Side-chain requirements for a nanobody against a BrnT family toxin

The site on this BrnT family toxin from Nitrosomonas poses a mixed chemical problem. Aromatic and aliphatic side chains lie among charges of both signs, so a binder must cover nonpolar surface without stranding charged groups away from water. The binder is a 126-residue nanobody, numbered sequentially along its chain, as is the target. All structures and binding effects here are computed, not measured.

Target sequence: MRYEWNPDKDKANLKKHGIGFNEACQIFKNDVFTWIDNRKNYNETRKISIGSLDGEIIIVVVHTDRNGLTRIISARPAKIKERRLYNEHFKKTSEGN

Starting nanobody: QVQLQESGGGLVQAGGSLRLSCAASGGISSIKIMAWFRQAPGKAREFAAGIMVGSGSTDYEDSVKGRFTISRDNAKNTMYLQMNSLKPEDTAVYYCAASDYDGDFVGKHERLYDYWGKGTQVTVSS

Here is the predicted structure of the unmutated complex.
């Protein structure tokens, strides 16, 4: 899978959230939970993926497909409900932890 | 704390229309998003339409887009689902759902929603 992004947005995202896009795209190497964001009339389909970095940090990545590449638009730490969703869907294990 | 009450379900001929209502009461100031989910016989409950309370932004499952319209009356804390051009495939129990989820988009997974109504049956006959 190949990725692209706007470098200025990457820098802003790193400053705001502590997450660079080169790190964010690593979630796609593992289990992700993805849905389509149809709220706006976009020229291209936006997708929202929840995934894990190194098995410890759950993040949310907004992305789109552009000319055969995955364009990273933004990335942030997952909120509590998003972490719960990810863990319940993929890490069905030590219940009560 | 938050209580949701659906109404407006019933039996309708294919091609017909129904309007569902969902009145919210209780600790409603925390609600950031509301949605309609539906469960057809023998199937999993699935997202149909949702609305963000603050912005009024809406989203729809592809199979209902163009036929269903979600709206909300902020003064009455009531959400509506206008269902037009109904098909037998729309037959389901329709549930109103609400959450304090604030993910900057309409969450489509039921686990993002904390409060649920009891559901209202919609039956579309051919």

The nanobody meets the target through its CDR2 and CDR3 loops. Each candidate is made from and compared with the baseline, the best design so far, which is initially the starting nanobody.

D102W + F105Y likely makes the nanobody a much looser binder. In CDR3, Asp102 grazes the target's Lys79, while Phe105 rests against its Trp35, Arg39 and Ile48. The candidate has no reliable modelled pose. Replacing a charge with a bulky ring and adding a hydroxyl near nonpolar surface could each be costly, and the pair does not separate them.

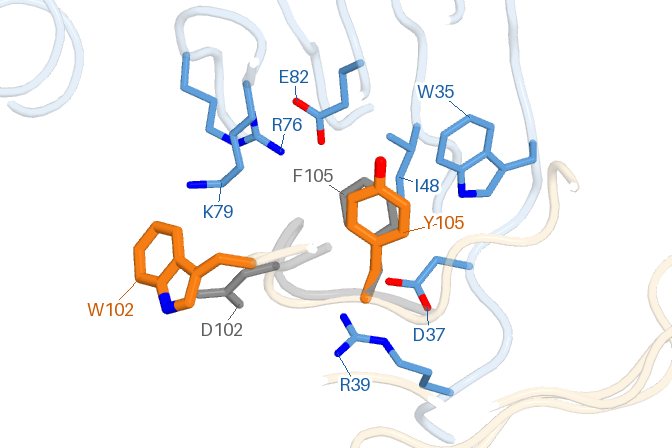
D102W + F105Y overlaid on the earlier pose near target Trp35, Arg39, Ile48 and Lys79, with old side chains gray, new ones orange and target residues blue. The close-ups each come from a single predicted structure, whose polar contacts are dashed; only those that persist from model to model count as bonds in the text.

For H109F, the prediction is that binding holds steady. His109 in CDR3 lies against the target's Phe33 and Leu85, and phenylalanine keeps both contacts while adding Trp35. A nonpolar ring suits these neighbors, but the extra contact brings no clear gain, and the baseline stands.

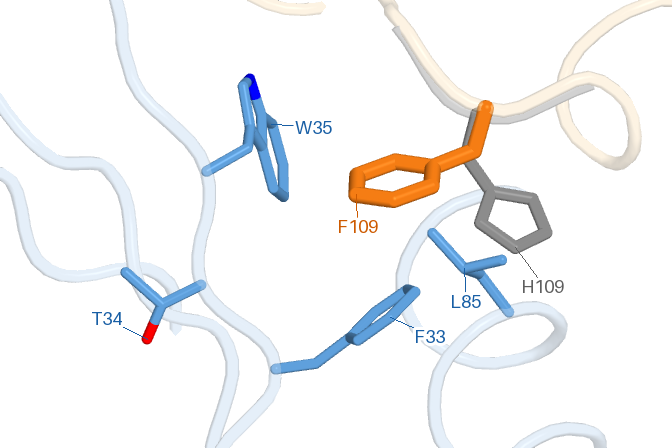
H109F beside target Phe33, Trp35 and Leu85.

The computed call on M52Q is strongly unfavorable. Met52 in CDR2 packs against the target's Arg39, whereas the glutamine variant cannot be placed with confidence. The two side chains are similar in length, which suggests that methionine's nonpolar character matters here.

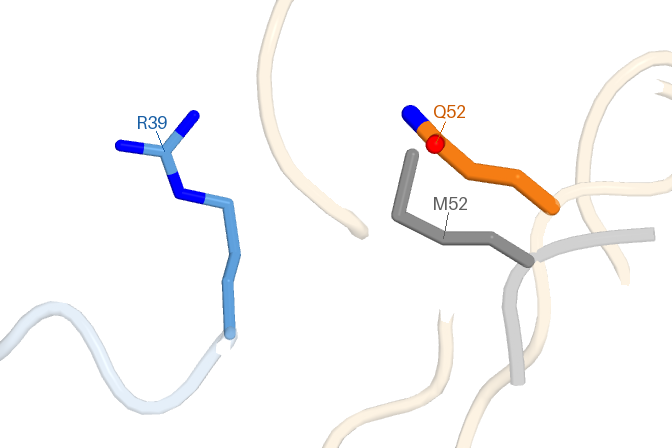
M52Q beside target Arg39.

L112Y is expected to loosen binding greatly. Leu112 in CDR3 sits against Lys81 and Leu85 on a target helix, and with tyrosine no dependable pose emerges. The larger, hydroxyl-bearing ring may fit poorly where a compact aliphatic group lay.

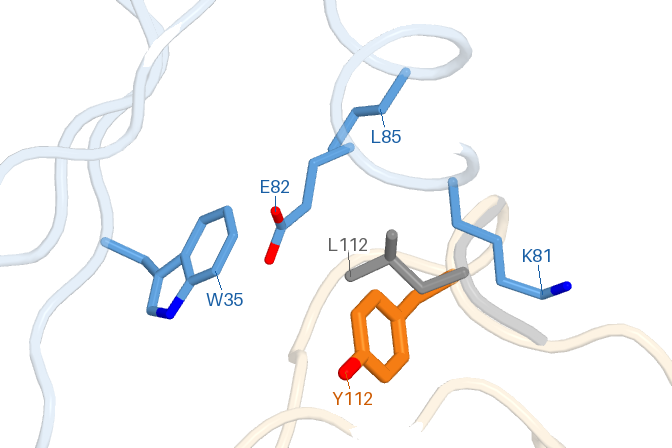
L112Y overlaid on the earlier pose near target Lys81 and Leu85.

With D100S, predicted binding deteriorates sharply. Asp100 in CDR3 forms a salt bridge with the target's Lys81, which neutral serine cannot reproduce, and the pose becomes uncertain. The charge pair appears important even though the nanobody's Asp114 engages the same lysine.

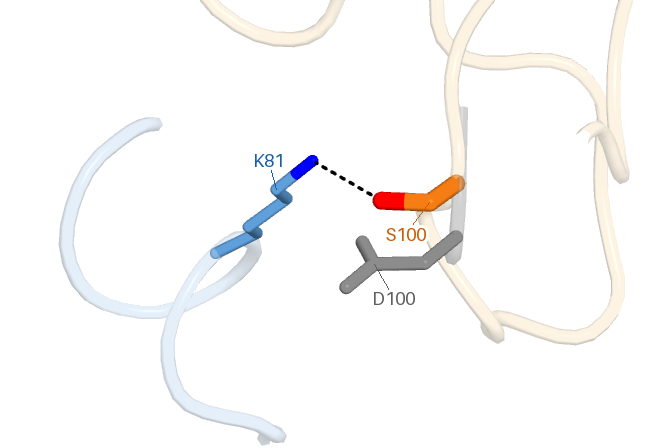
D100S beside target Lys81.

H109F + R111V is evaluated as favorable for predicted binding and becomes the baseline. Phe109 again touches the target's Phe33, Trp35 and Leu85. In CDR3, Arg111 had packed against target Leu85 and formed a salt bridge with Glu88; valine gives up the bridge and packs against Arg84, Leu85 and Glu88. Elsewhere, binder Asp59 loses its packing with Arg39, and binder Leu112 with Leu85.

Since H109F alone is neutral, the gain seems to come from R111V, at least when Phe109 is present. A short branched group may cover this helix face better than a long, mobile cation.

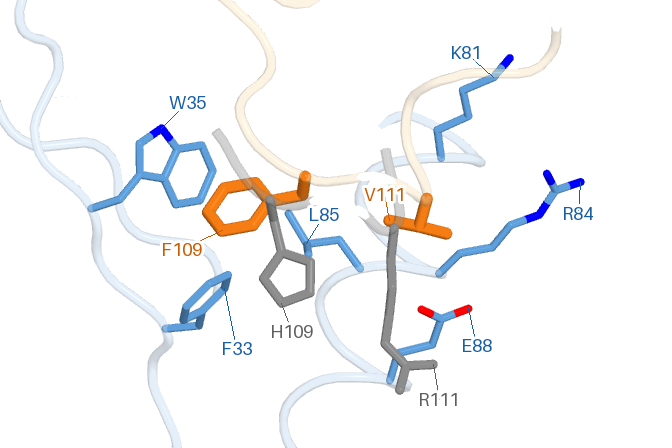
H109F + R111V beside target Phe33, Trp35, Arg84, Leu85 and Glu88.

D102Y + G103R likely gives a far looser binder. In the new baseline, Asp102 forms a salt bridge with the target's Lys79, and its CDR3 neighbor Gly103 lightly brushes target Arg76, Lys79 and Glu82. The pair removes an anion and adds bulk and a cation beside two basic residues. No trustworthy pose results, and either mutation could be responsible.

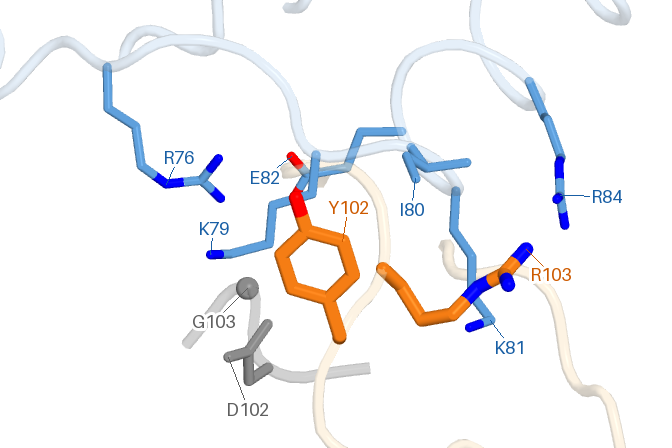
D102Y + G103R overlaid on the earlier pose near target Arg76, Lys79 and Glu82.

For F109Y, modelled binding falls steeply. Tyrosine retains the target's Phe33 and Leu85 but loses Trp35, while binder Asp104 gains a salt bridge with target Arg76. Histidine also lacks the Trp35 contact without a penalty, so that loss is an incomplete explanation. The added hydroxyl may be hard to accommodate in this nonpolar patch.

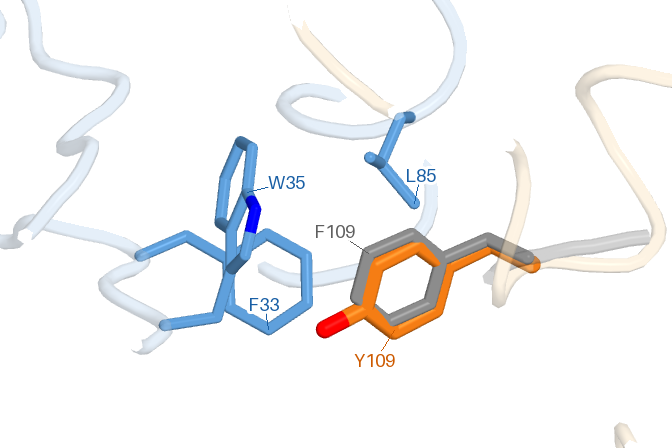
F109Y beside target Phe33, Trp35 and Leu85.

The predicted effect of L112S is strongly unfavorable. Leu112 now packs only against the target's Lys81, yet serine leaves the complex without a credible pose. A small polar group probably cannot cover the lysine's hydrocarbon stem as leucine does.

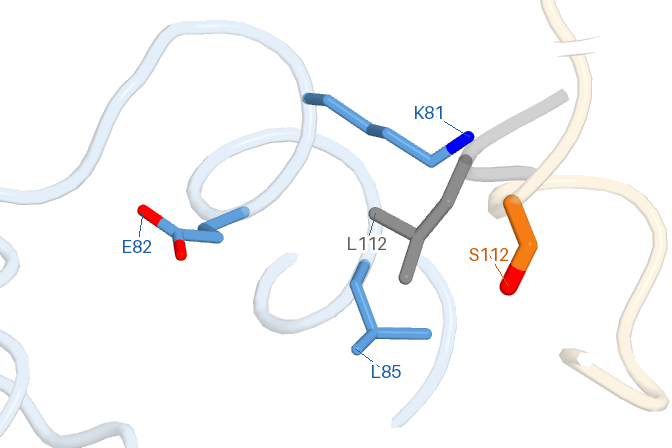
L112S beside target Lys81, Glu82 and Leu85.

G103D is predicted to make binding much looser. Glycine only skims the target's Arg76, Lys79 and Glu82, and aspartate yields no well-defined pose despite the two nearby cations. Repulsion from Glu82 is possible, as is a lack of room for any side chain.

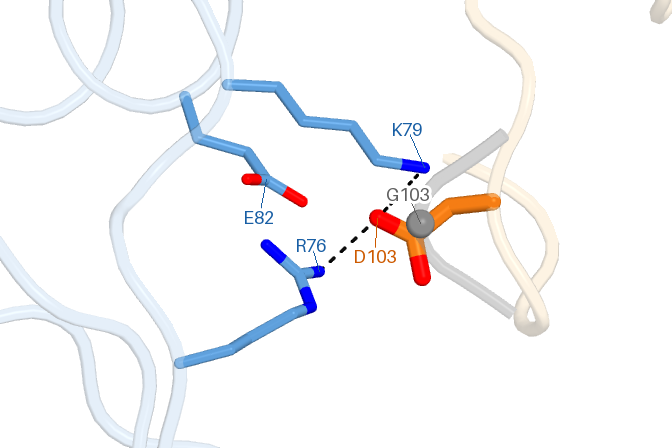
G103D beside target Arg76, Lys79 and Glu82.

With D104Y, computed binding deteriorates severely. Asp104 in CDR3 hydrogen-bonds through its backbone to the target's Arg39. Tyrosine instead packs against Arg39, Ile48, Val60, Val62 and Arg76, while binder Asp59 loses its packing with target Asn38. Broader contact evidently does not compensate, perhaps because the hydrogen bond and a negative charge near two arginines are both gone.

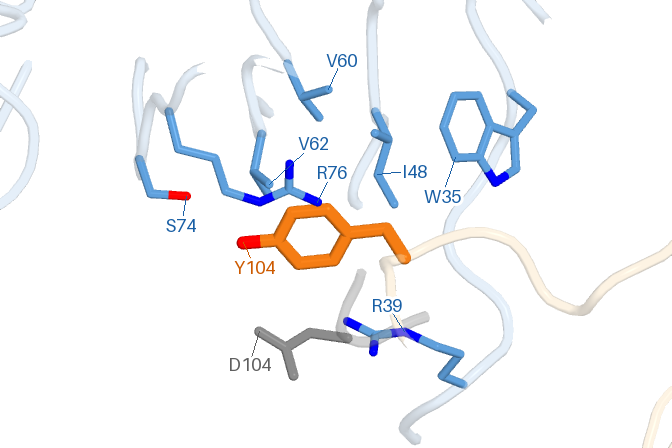
D104Y beside target Arg39, Ile48, Val60, Val62 and Arg76.

The call on S57K + F105A is a large predicted loss. Ser57 in CDR2 touches the target's Arg39, and lysine keeps that contact but brings like charges together. Alanine at 105 replaces a ring packed against target Trp35 and Ile48 with a methyl that scarcely reaches Asp37 and Ile48. Binder Asp104 gains a salt bridge with Arg76, but repulsion, lost packing or both plausibly outweigh it.

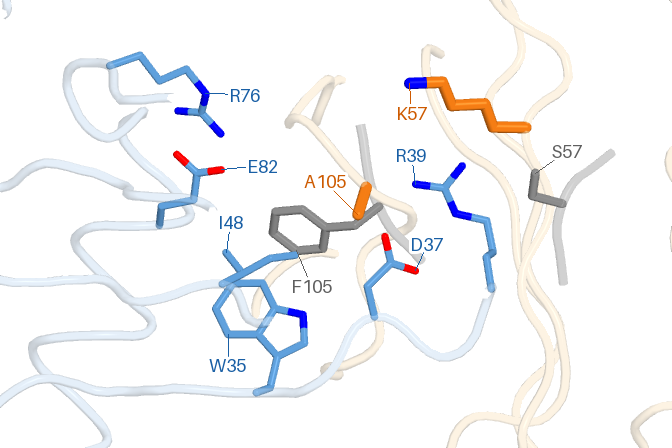
S57K + F105A beside target Trp35, Asp37, Arg39 and Ile48.

L112H likely produces a much looser binder. Histidine replaces the leucine lying against the target's Lys81, and the model finds no convincing pose. With tyrosine and serine faring similarly, the position appears to favor an aliphatic side chain over polar ones of any size tested.

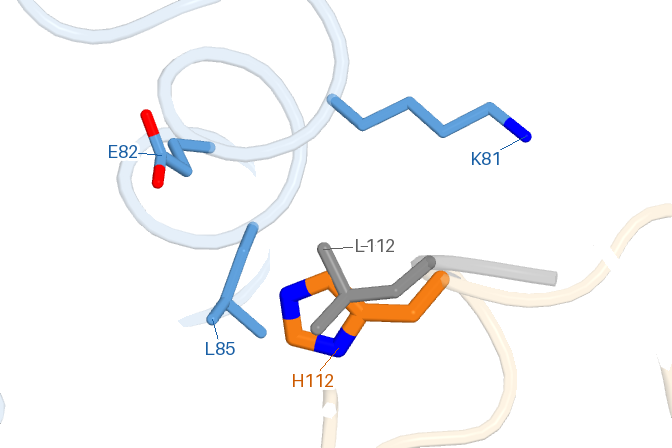
L112H beside target Lys81, Glu82 and Leu85.

For K108E + V111R, predicted binding drops sharply, and the pose is unresolved. Lys108 in CDR3 hydrogen-bonds to the backbone of the target's Ile36, and Val111 covers Arg84, Leu85 and Glu88. Restoring Arg111 merely recreates the earlier H109F candidate, which keeps its pose, so K108E is the likelier cause of the collapse. Glutamate cannot donate a hydrogen bond to a backbone carbonyl as lysine can.

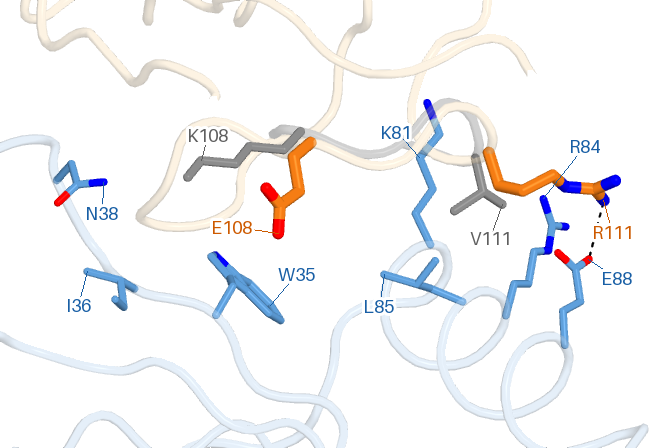
K108E + V111R beside target Ile36, Arg84, Leu85 and Glu88.

M52D is judged unfavorable for modelled binding, though less severely than M52Q was against its own baseline. Aspartate might be expected to pair with the target's Arg39, but it makes no persistent contact. Both substitutions suggest that this arginine is better served from position 52 by nonpolar packing.

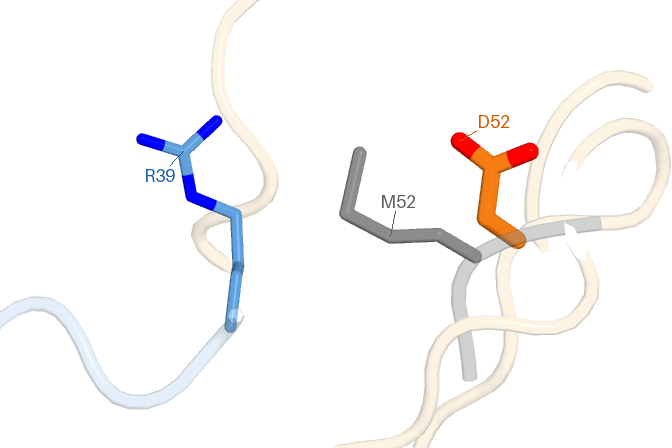
M52D beside target Arg39.

G103T is expected to weaken binding greatly. Threonine replaces the glycine near the target's Arg76, Lys79 and Glu82, and no firm pose is found. Because a neutral residue fares like aspartate, limited space or a need for glycine's backbone flexibility is a better explanation than charge.

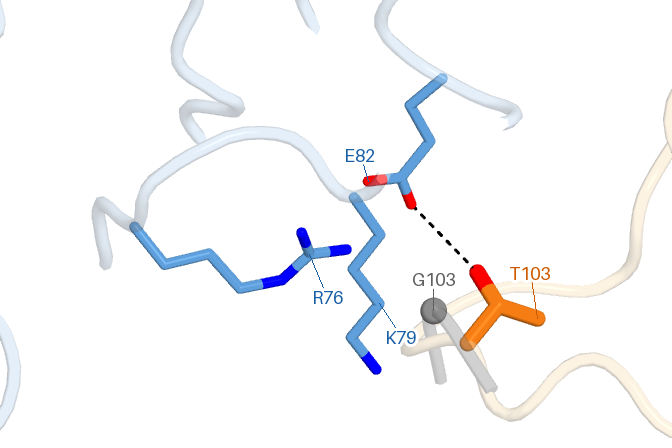
G103T beside target Arg76, Lys79 and Glu82.

With D59E + F105L, predicted binding deteriorates. Asp59 in CDR2 packs against the target's Asn38, whereas glutamate holds no stable contact. Position 105 moves from target Trp35 and Ile48 to Glu82 and Leu85. Binder Asp104 gains salt bridges with Arg39 and Arg76 and packing with Ile48, while binder Leu112 leaves Lys81. These changes suggest a shifted, less suitable pose that cannot be assigned to either mutation alone.

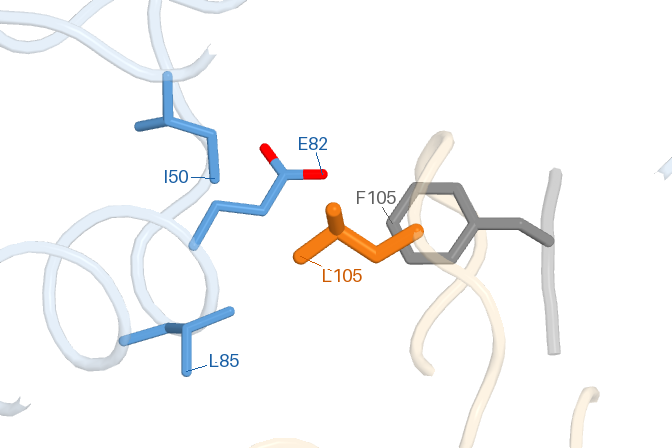
D59E + F105L, with the old binder overlaid on the new pose, showing position 105 near target Ile50, Glu82 and Leu85.

The computed call on T58D is favorable, and it becomes the baseline. Threonine and aspartate at this CDR2 position both make only glancing contact with the target's Arg39. Meanwhile, binder Phe105 leaves target Trp35 and gains Val60 and Val62. An added anion near a basic loop may help, as may the repacked ring, but the direct contacts do not explain the gain.

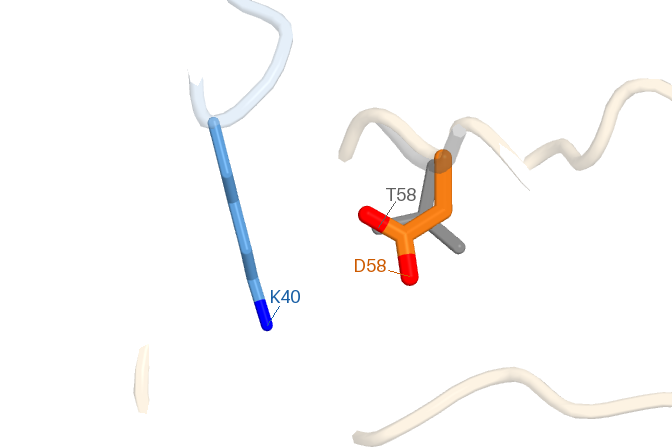
T58D beside target Lys40.

The best design overall carries T58D + H109F + R111V. Its modelled interface is confident, and its predicted binding is far better than that of the starting nanobody.

Final nanobody: QVQLQESGGGLVQAGGSLRLSCAASGGISSIKIMAWFRQAPGKAREFAAGIMVGSGSDDYEDSVKGRFTISRDNAKNTMYLQMNSLKPEDTAVYYCAASDYDGDFVGKFEVLYDYWGKGTQVTVSS

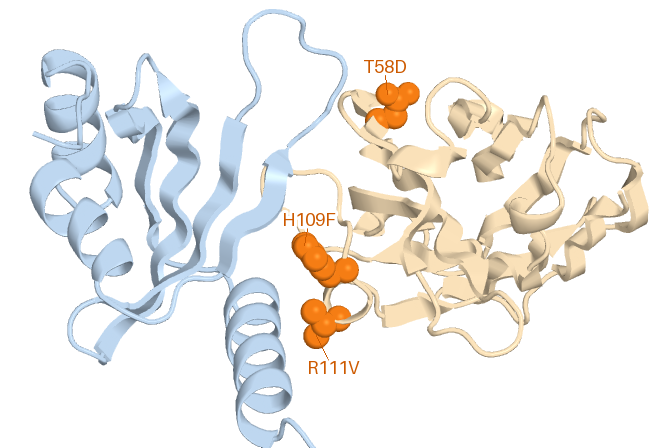
The final complex, with the target pale blue, the binder pale orange and side chains that differ from the start as orange spheres.

The predictions favor a binder that covers the target's nonpolar patches with closely fitting side chains. Binder Phe105 lies on Ile48, Val60 and Val62, binder Phe109 on Phe33, Trp35 and Leu85, and binder Val111 on Leu85 and Glu88. The evidence for phenylalanine at 105 is less direct, since every replacement there comes with a second mutation. Charged target residues also seem to want nonpolar cover, with binder Met52 against Arg39 and binder Leu112 against Lys81.

Around this packing, the models favor the binder's Asp100 paired with Lys81, its Lys108 bonded to the Ile36 backbone, its Asp104 holding a backbone hydrogen bond to Arg39, and aspartate at 58. The final interface also retains salt bridges from binder Asp102 to Lys79 and Asp114 to Lys81, although neither is tested alone. The predictions argue against side chains at binder position 103, polar replacements at 52 or 112, tyrosine at 104 or 109, and charge removal at 100 or reversal at 108. Additional contacts or salt bridges do not by themselves signal better predicted binding.